# Designing a minibinder against a DUF3006 domain-containing protein from Bacillota

Target sequence: MKYTIDRFEGKWAVCEGENGKMVNIEKSKLPKSARAGDVIVQENGQFRVNKKETEKRRKEIEELMSEIFEK

Starting binder sequence: GVSPEERKRLEAKIDEKIDEMEALWFEINELDPKVKDPADREEAHLKKVLVYLRVMFLARAIRAGKPIEEIFALAEDALEKFEDFLAFLKKAVQ

The two are predicted to dock like this:
């Protein structure tokens, strides 16, 4: 299961799942290094930051931004 | 269905919001590197992620051909995030 962290609200990380739906994940279940914008992966009930996917997502969004502005 | 005139009006409003976002993005990029305080740098990061993700949501909706009213609402939400980010940066660099 893969999620992108949208923002933090109190003890919650508000994340977007692969299906586009938003879910709340307790910050205590995330690595302390997790930041907004990070892609986190759940394996065997544990969450880890996937730096490669995080950078890929950021580059994809920057490309989308350029496309929207050039329309 | 929706009248051609109403569709064109909504499309024009969406384009106007995207143009505004682009103008704000130039200002954001000018000010963002000037923020020095570590706490302000973290807040700027959080606000930048909001902008990035709202652009992604908007772009996906356009590509998927979502109802024009949904695309308009996403454009409104995205523009609000751009405005909020720029307002923060202006205060942070004073």
């Amino acid at each position: 299961m893969k999620y992108t962290i949208d923002r933090f609200e109190g003890k919650w990380a508000v994340c977007e799942g692969e299906n586009g739906k938003m879910v709340n994940i307790e910050k205590s279940k995330l690595p302390k290094s997790a930041r907004a914008g990070d892609v986190i992966v759940q394996e065997n009930g544990q969450f880890r930051v996937n730096k490669k996917e995080t950078e890929k997502r950021r580059k994809e969004i920057e490309e989308l931004m350029s496309e929207i502005f050039e329309k | 269905g929706v009248s051609p005139e109403e569709r064109k009006r909504l499309e024009a409003k969406i384009d106007e919001k995207i143009d505004e976002m682009e103008a704000l993005w130039f200002e954001i990029n000018e000010l963002d590197p000037k923020v020095k305080d570590p706490a302000d740098r973290e807040e700027a990061h959080l606000k930048k992620v909001l902008v990035y993700l709202r652009v992604m949501f908007l772009a996906r909706a356009i590509r998927a051909g979502k109802p024009i009213e949904e695309i308009f609402a996403l454009a409104e939400d995205a523009l609000e995030k751009f405005e909020d980010f720029l307002a923060f940066l202006k205060k942070a660099v004073q």

All structures and binding effects described here were predicted by computation, and none was measured.

## 1. I18N/R60P

The first design, I18N/R60P, was far inferior by the score to the starting binder, which remained the baseline. Ile18 in binder helix 1 had rested against target Ile68, Phe69 and Lys71, while Arg60 in helix 2 had formed a salt bridge with target Glu16. The variant could not be placed reliably. Proline may have disrupted the helix, although the two changes were not separated.

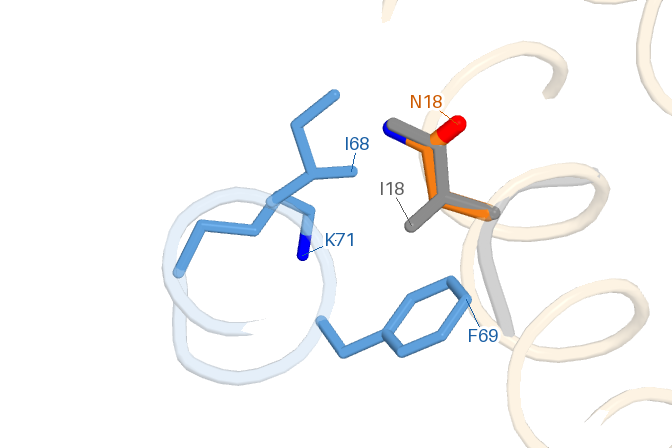
I18N, overlaid on the earlier design's pose near Ile68, Phe69 and Lys71, with the old side chain gray, the new one orange and target residues blue. Only one of the repeated predictions is pictured each time, with dashes for its possible hydrogen bonds; the discussion ignores those that don't recur across predictions.

## 2. R54E

R54E proved inferior by the score. In binder helix 2, Arg54 had paired with target Asp6, despite the like charge of target Arg7 nearby. Glutamate made no lasting contact, probably because Asp6 repelled it, and binder Leu50, Leu53 and Phe57 each lost a contact too.

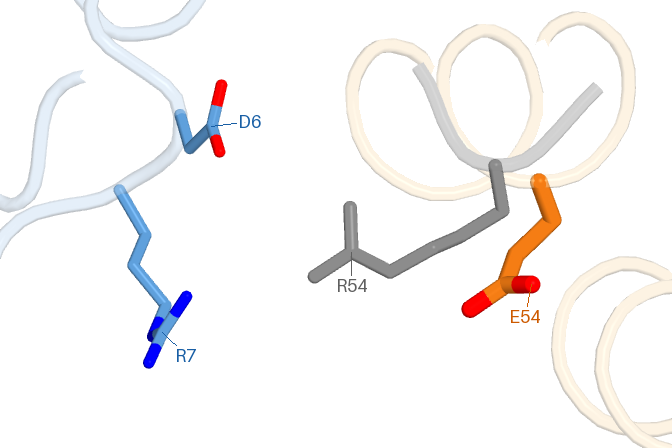
R54E beside target Asp6 and Arg7.

## 3. E80D/F85L

The score placed E80D/F85L far below the baseline. Neither position, both in binder helix 3, touched the target steadily before or after, yet binder Leu50, Leu53 and Arg54 lost contacts with target Arg7, Thr4 and Asp6, respectively. Direct contacts could not explain this; the binder's own fold may have been disturbed.

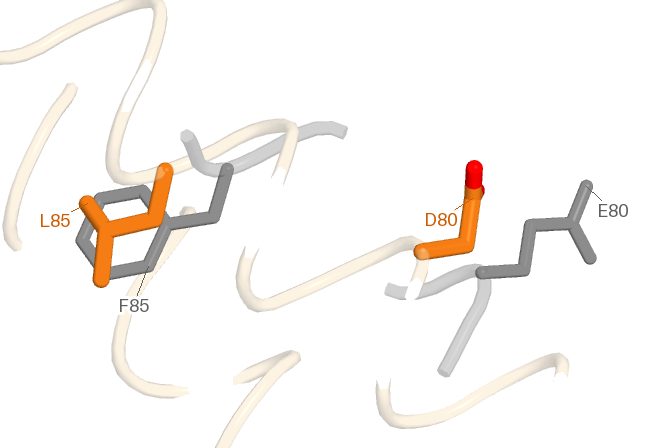
E80D/F85L, with no target residue close enough to be drawn.

## 4. L58S

With L58S, the design was markedly inferior by the score. Leu58 in binder helix 2 had lain against target Ile68, and the serine variant had no dependable predicted placement. A small polar side chain presumably could not replace that hydrophobic surface.

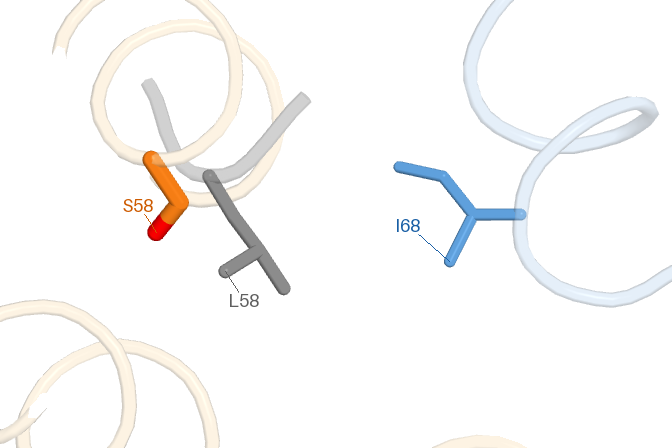
L58S next to target Ile68.

## 5. A59N

A59N was likewise far inferior by the score. Ala59, also in binder helix 2, had fitted against target Leu64 and Ile68. With asparagine the complex could not be modelled confidently, suggesting that a larger, polar group was poorly accommodated between these aliphatic residues.

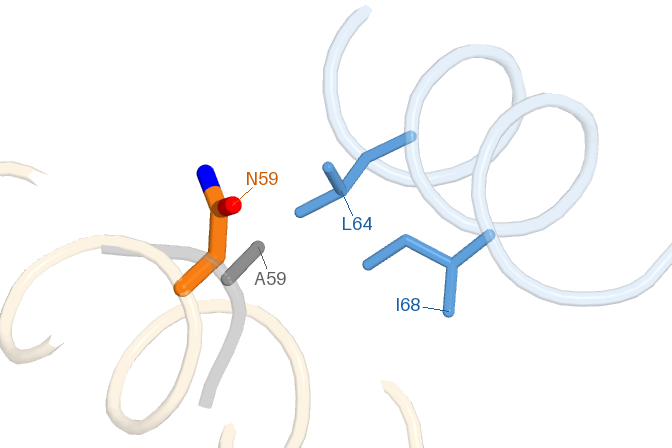
A59N with target Leu64 and Ile68.

## 6. L50V/V55F

Combining L50V/V55F in binder helix 2 gave a greatly inferior score. Val50 lost the leucine's contact with target Arg7. Phe55 reached target Leu64, Met65, Ile68 and Phe69, where valine had met only Met65, but binder Asp15 and Leu53 lost contacts elsewhere. The ring may have crowded the interface, though the shorter residue at 50 could equally have been responsible.

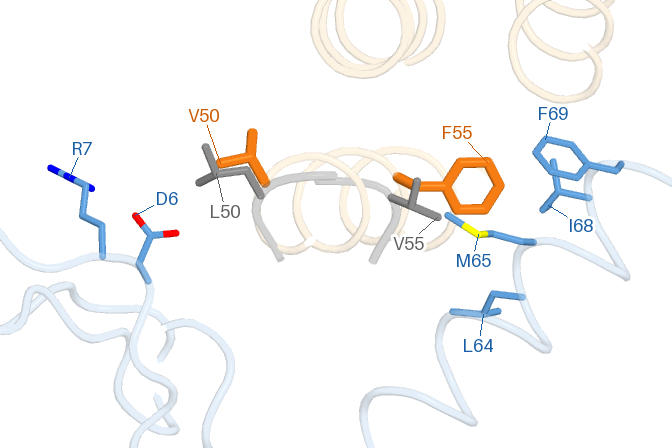
L50V/V55F among target Asp6, Arg7, Leu64, Met65, Ile68 and Phe69.

## 7. L53N/R54K

L53N/R54K, also in binder helix 2, was inferior by the score. Asn53 replaced the leucine's packing against target Thr4 and Asp6 with a hydrogen bond to Asp6. Lys54 kept the positive charge but not the salt bridge to Asp6, and binder Leu50 and Phe57 lost contacts. Arginine's longer reach may have mattered, but neither change was tested alone.

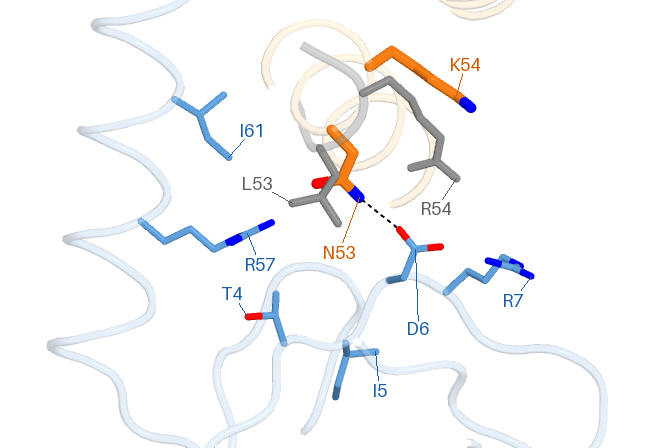
L53N/R54K near target Thr4, Asp6 and Arg7.

## 8. M56H

By the score, M56H was far inferior. Met56 in binder helix 2 had touched target Ile61. Histidine kept that contact and added hydrogen bonds to target Glu16 and Arg57, while binder Phe57 reached target Met22 and binder Asp15 and Leu53 lost contacts. The new bonds apparently did not compensate for replacing a flexible, nonpolar chain with a polar ring.

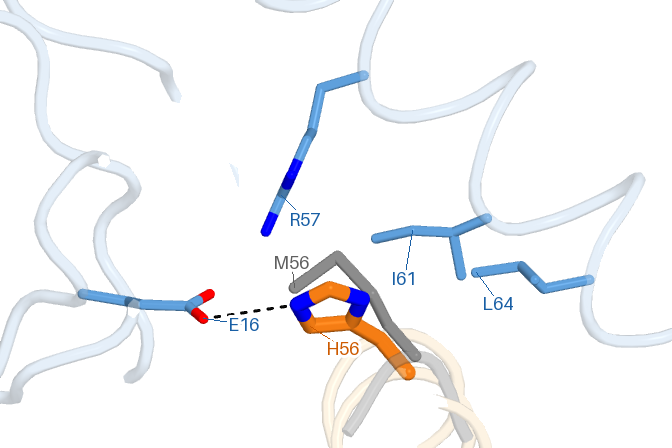
M56H with target Glu16, Arg57, Ile61 and Leu64.

## 9. F57W

F57W was superior by the score and became the baseline. Phe57 in binder helix 2 had leaned on target Glu16, whereas tryptophan lay against target Met22. The larger indole probably found a more suitable hydrophobic partner in the methionine.

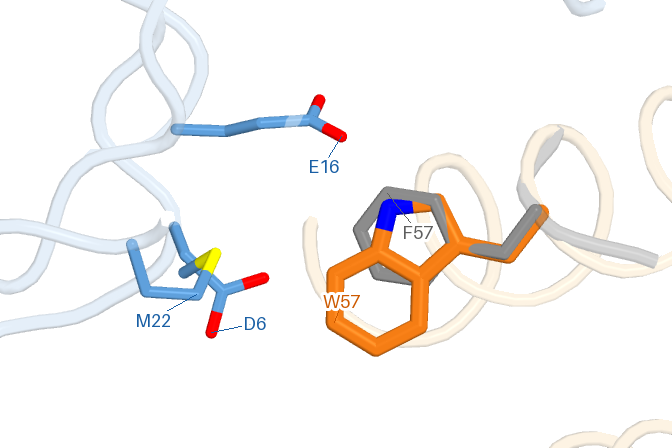
F57W near target Asp6, Glu16 and Met22.

## 10. L50Y

Against this baseline, L50Y was far inferior by the score. Leu50 in binder helix 2 now only grazed target Asp6 and Arg7. Tyrosine made firmer contact with Arg7, but binder Ile18 lost target Lys71 and binder Leu53 lost target Thr4. Accommodating the ring may have shifted the binder.

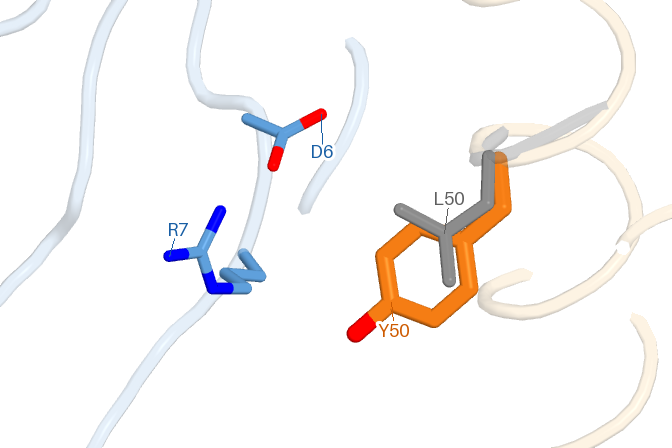
L50Y beside target Asp6 and Arg7.

## 11. V55I

V55I left the score essentially unchanged and was not retained. Isoleucine in binder helix 2 kept the valine's contact with target Met65 and extended to target Ile68. There seemed to be room for one more carbon, but little benefit from it.

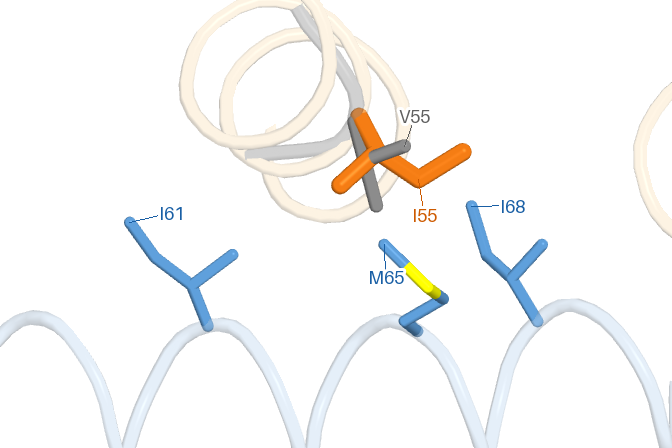
V55I with target Ile61, Met65 and Ile68.

## 12. H45Y/W57V

H45Y/W57V yielded a design far inferior by the score. In binder helix 2, His45 had rested on target Arg35 and hydrogen-bonded to the backbone of target Ala36, while Trp57 had covered target Met22. No reliable complex was predicted. Tyrosine may have been too long for that hydrogen bond, or valine too short to reach Met22.

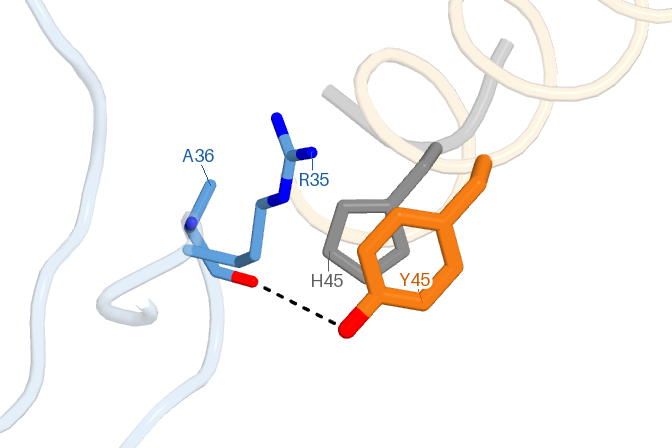
H45Y next to target Arg35 and Ala36.

## 13. L53R

L53R was superior by the score and joined F57W in the baseline. Arginine in binder helix 2 preserved the leucine's packing against target Thr4 and Asp6 and added salt bridges to Asp6 and Glu16. Binder Arg60 also ceased to sit near the like-charged target Arg57. A long aliphatic stem ending in a positive charge appeared well matched to this acidic patch.

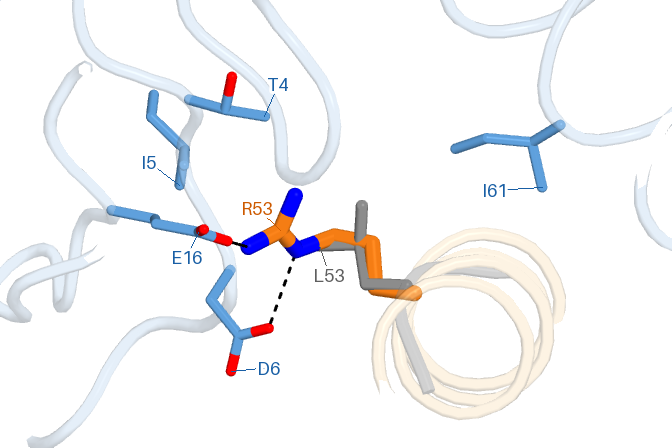
L53R among target Thr4, Ile5, Asp6, Glu16 and Ile61.

## 14. V55I

Repeated on the updated baseline, V55I was again about level by the score and was not adopted. Isoleucine once more added target Ile68 to the valine's contact with Met65, and binder Tyr52 gained a contact with target Arg58. The two branched side chains seemed interchangeable here.

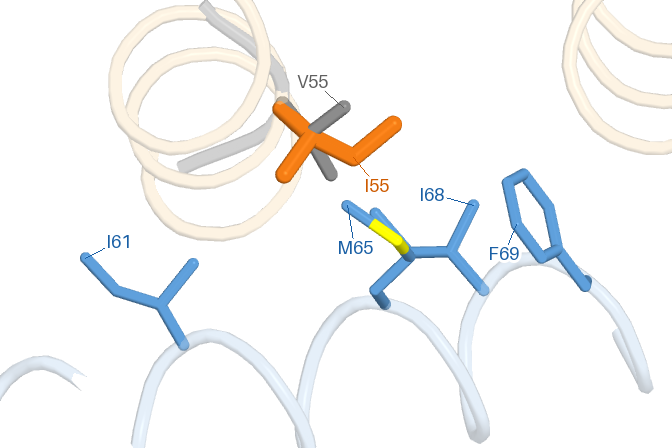
V55I near target Ile61, Met65, Ile68 and Phe69.

## 15. I18L/M56S

The score found I18L/M56S greatly inferior. In binder helix 1, Leu18 kept target Ile68 but lost Phe69. In helix 2, Ser56 scarcely reached target Ile61, where methionine had engaged both Ile61 and Leu64. Binder Arg54 also lost its salt bridge to target Asp6. Reduced hydrophobic coverage was a plausible cause, but could not be assigned to one change.

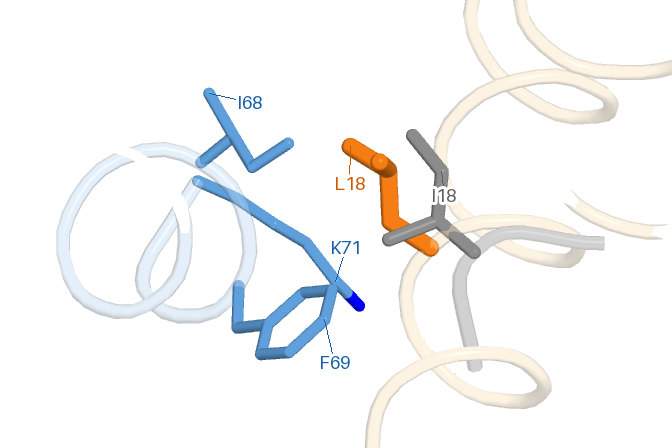
I18L with target Ile68, Phe69 and Lys71.

## 16. E22F

E22F also scored as far inferior. Both glutamate and phenylalanine at this position in binder helix 1 touched target Phe69. Elsewhere, binder Tyr52 lost its hydrogen bond to target Glu62, and binder Arg53 and Arg60 approached the like-charged target Arg57. The local contact explained little, but these distant effects suggested a less favorable seating.

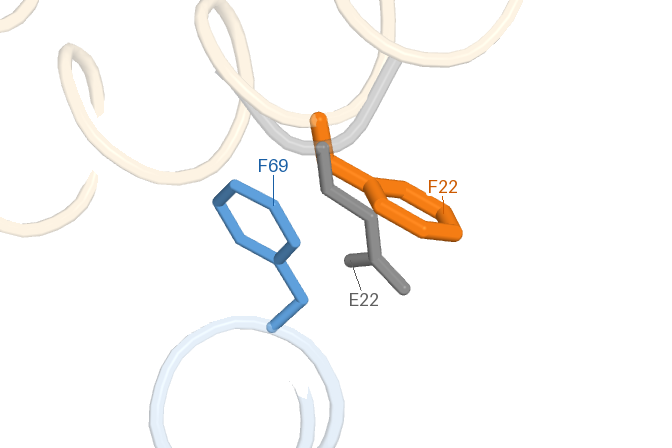
E22F beside target Phe69.

## 17. L46K/Y52M

L46K/Y52M, both in binder helix 2, was superior by the score and was carried into the baseline. Lys46, like the leucine, only brushed target Phe8 and Ala36. Met52 kept the tyrosine's contacts with target Ile61 and Met65 but gave up those with Glu62, including the hydrogen bond; binder Phe82 also lost target Phe69. Flexible methionine may have fitted the hydrophobic surface better, although the contacts showed no obvious gain and neither change was isolated.

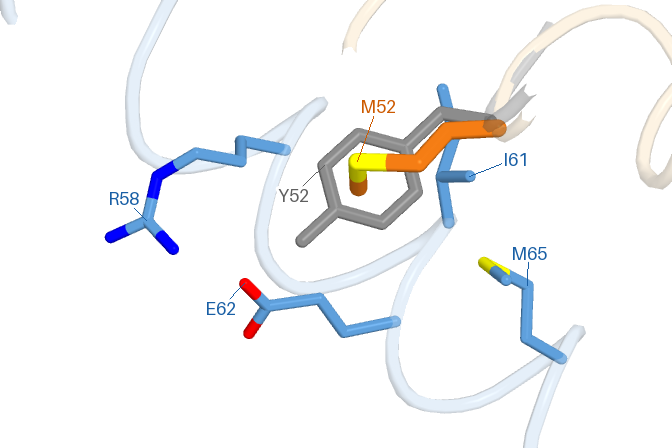
Y52M among target Arg58, Ile61, Glu62 and Met65.

## 18. I18Y/K46L

I18Y/K46L was comparable to the baseline by the score and was not kept. Of the isoleucine's target partners, Ile68, Phe69 and Lys71, Tyr18 in binder helix 1 retained only Ile68. The restored binder Leu46 met target Phe8. Binder Val55 and Phe82 gained contacts with target Phe69, while binder Arg63 lost its salt bridge to target Glu67. Gains and losses may have cancelled.

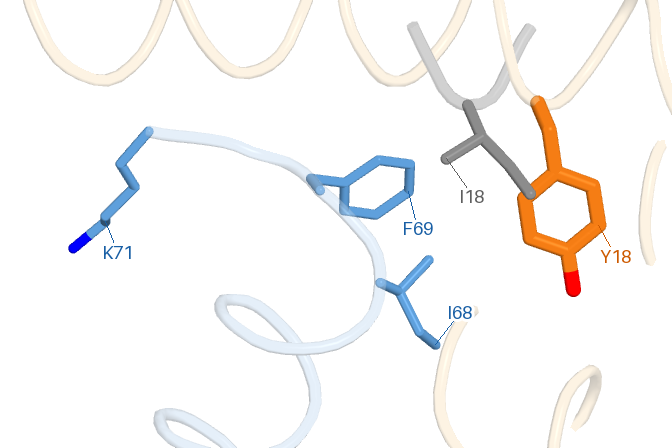
I18Y near target Ile68, Phe69 and Lys71.

## 19. I18E/D19A

I18E/D19A made no appreciable difference to the score, so the baseline stood. In binder helix 1, Ala19 lost the aspartate's salt bridge to target Lys71, but Glu18 formed one instead, keeping the isoleucine's contact with target Ile68 while losing Phe69. One acidic residue apparently substituted for the other.

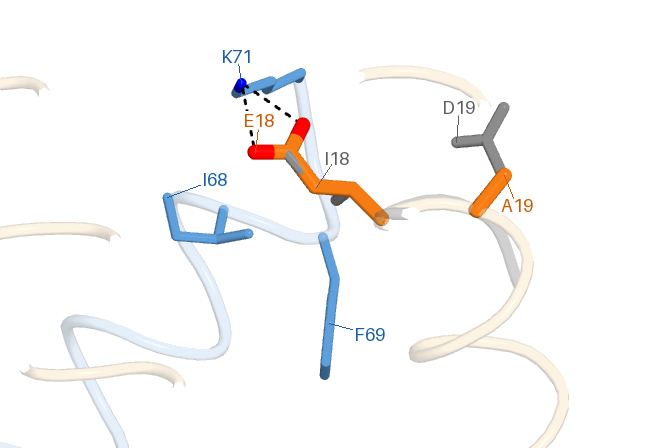
I18E/D19A with target Ile68, Phe69 and Lys71.

## The final design and the target's preferences

The best design carried L46K/Y52M/L53R/F57W. It was far superior to the starting binder by the score, and its interface was predicted with confidence.

Final binder sequence: GVSPEERKRLEAKIDEKIDEMEALWFEINELDPKVKDPADREEAHKKKVLVMRRVMWLARAIRAGKPIEEIFALAEDALEKFEDFLAFLKKAVQ

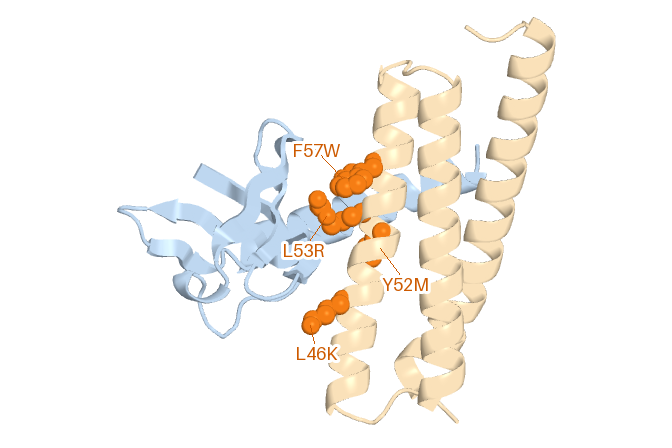
The final complex, with the target pale blue, the binder pale orange and side chains that differ from the start as orange spheres.

The predictions favored nonpolar coverage of the target's helical Ile61, Leu64, Met65, Ile68 and Phe69. Binder helix 2 supplied Met52, valine or isoleucine at 55, Met56, Leu58 and the small Ala59, while Met21, Glu22 and Trp25 in helix 1 lay against target Phe69. Binder position 18 appeared more tolerant, at least in paired changes.

Against the target's strands, the models favored arginine at binder positions 53 and 54, facing target Asp6 and, for Arg53, Glu16. They also favored binder Trp57, which in the final model covered target Met22 and hydrogen-bonded to Glu16. Binder His45 met target Arg35 and Ala36, and binder Asp19, Glu42, Arg60 and Arg63 paired with target Lys71, Arg35, Glu16 and Glu67, respectively, though their individual contributions were not established.

The predictions disfavored polar replacements at binder positions 56, 58 and 59, glutamate at 54, and the aromatic changes E22F and L50Y. Designs containing Pro60, Phe55 or the helix 3 changes also fared poorly, each as part of a pair. Additional contacts alone did not reliably improve predicted binding.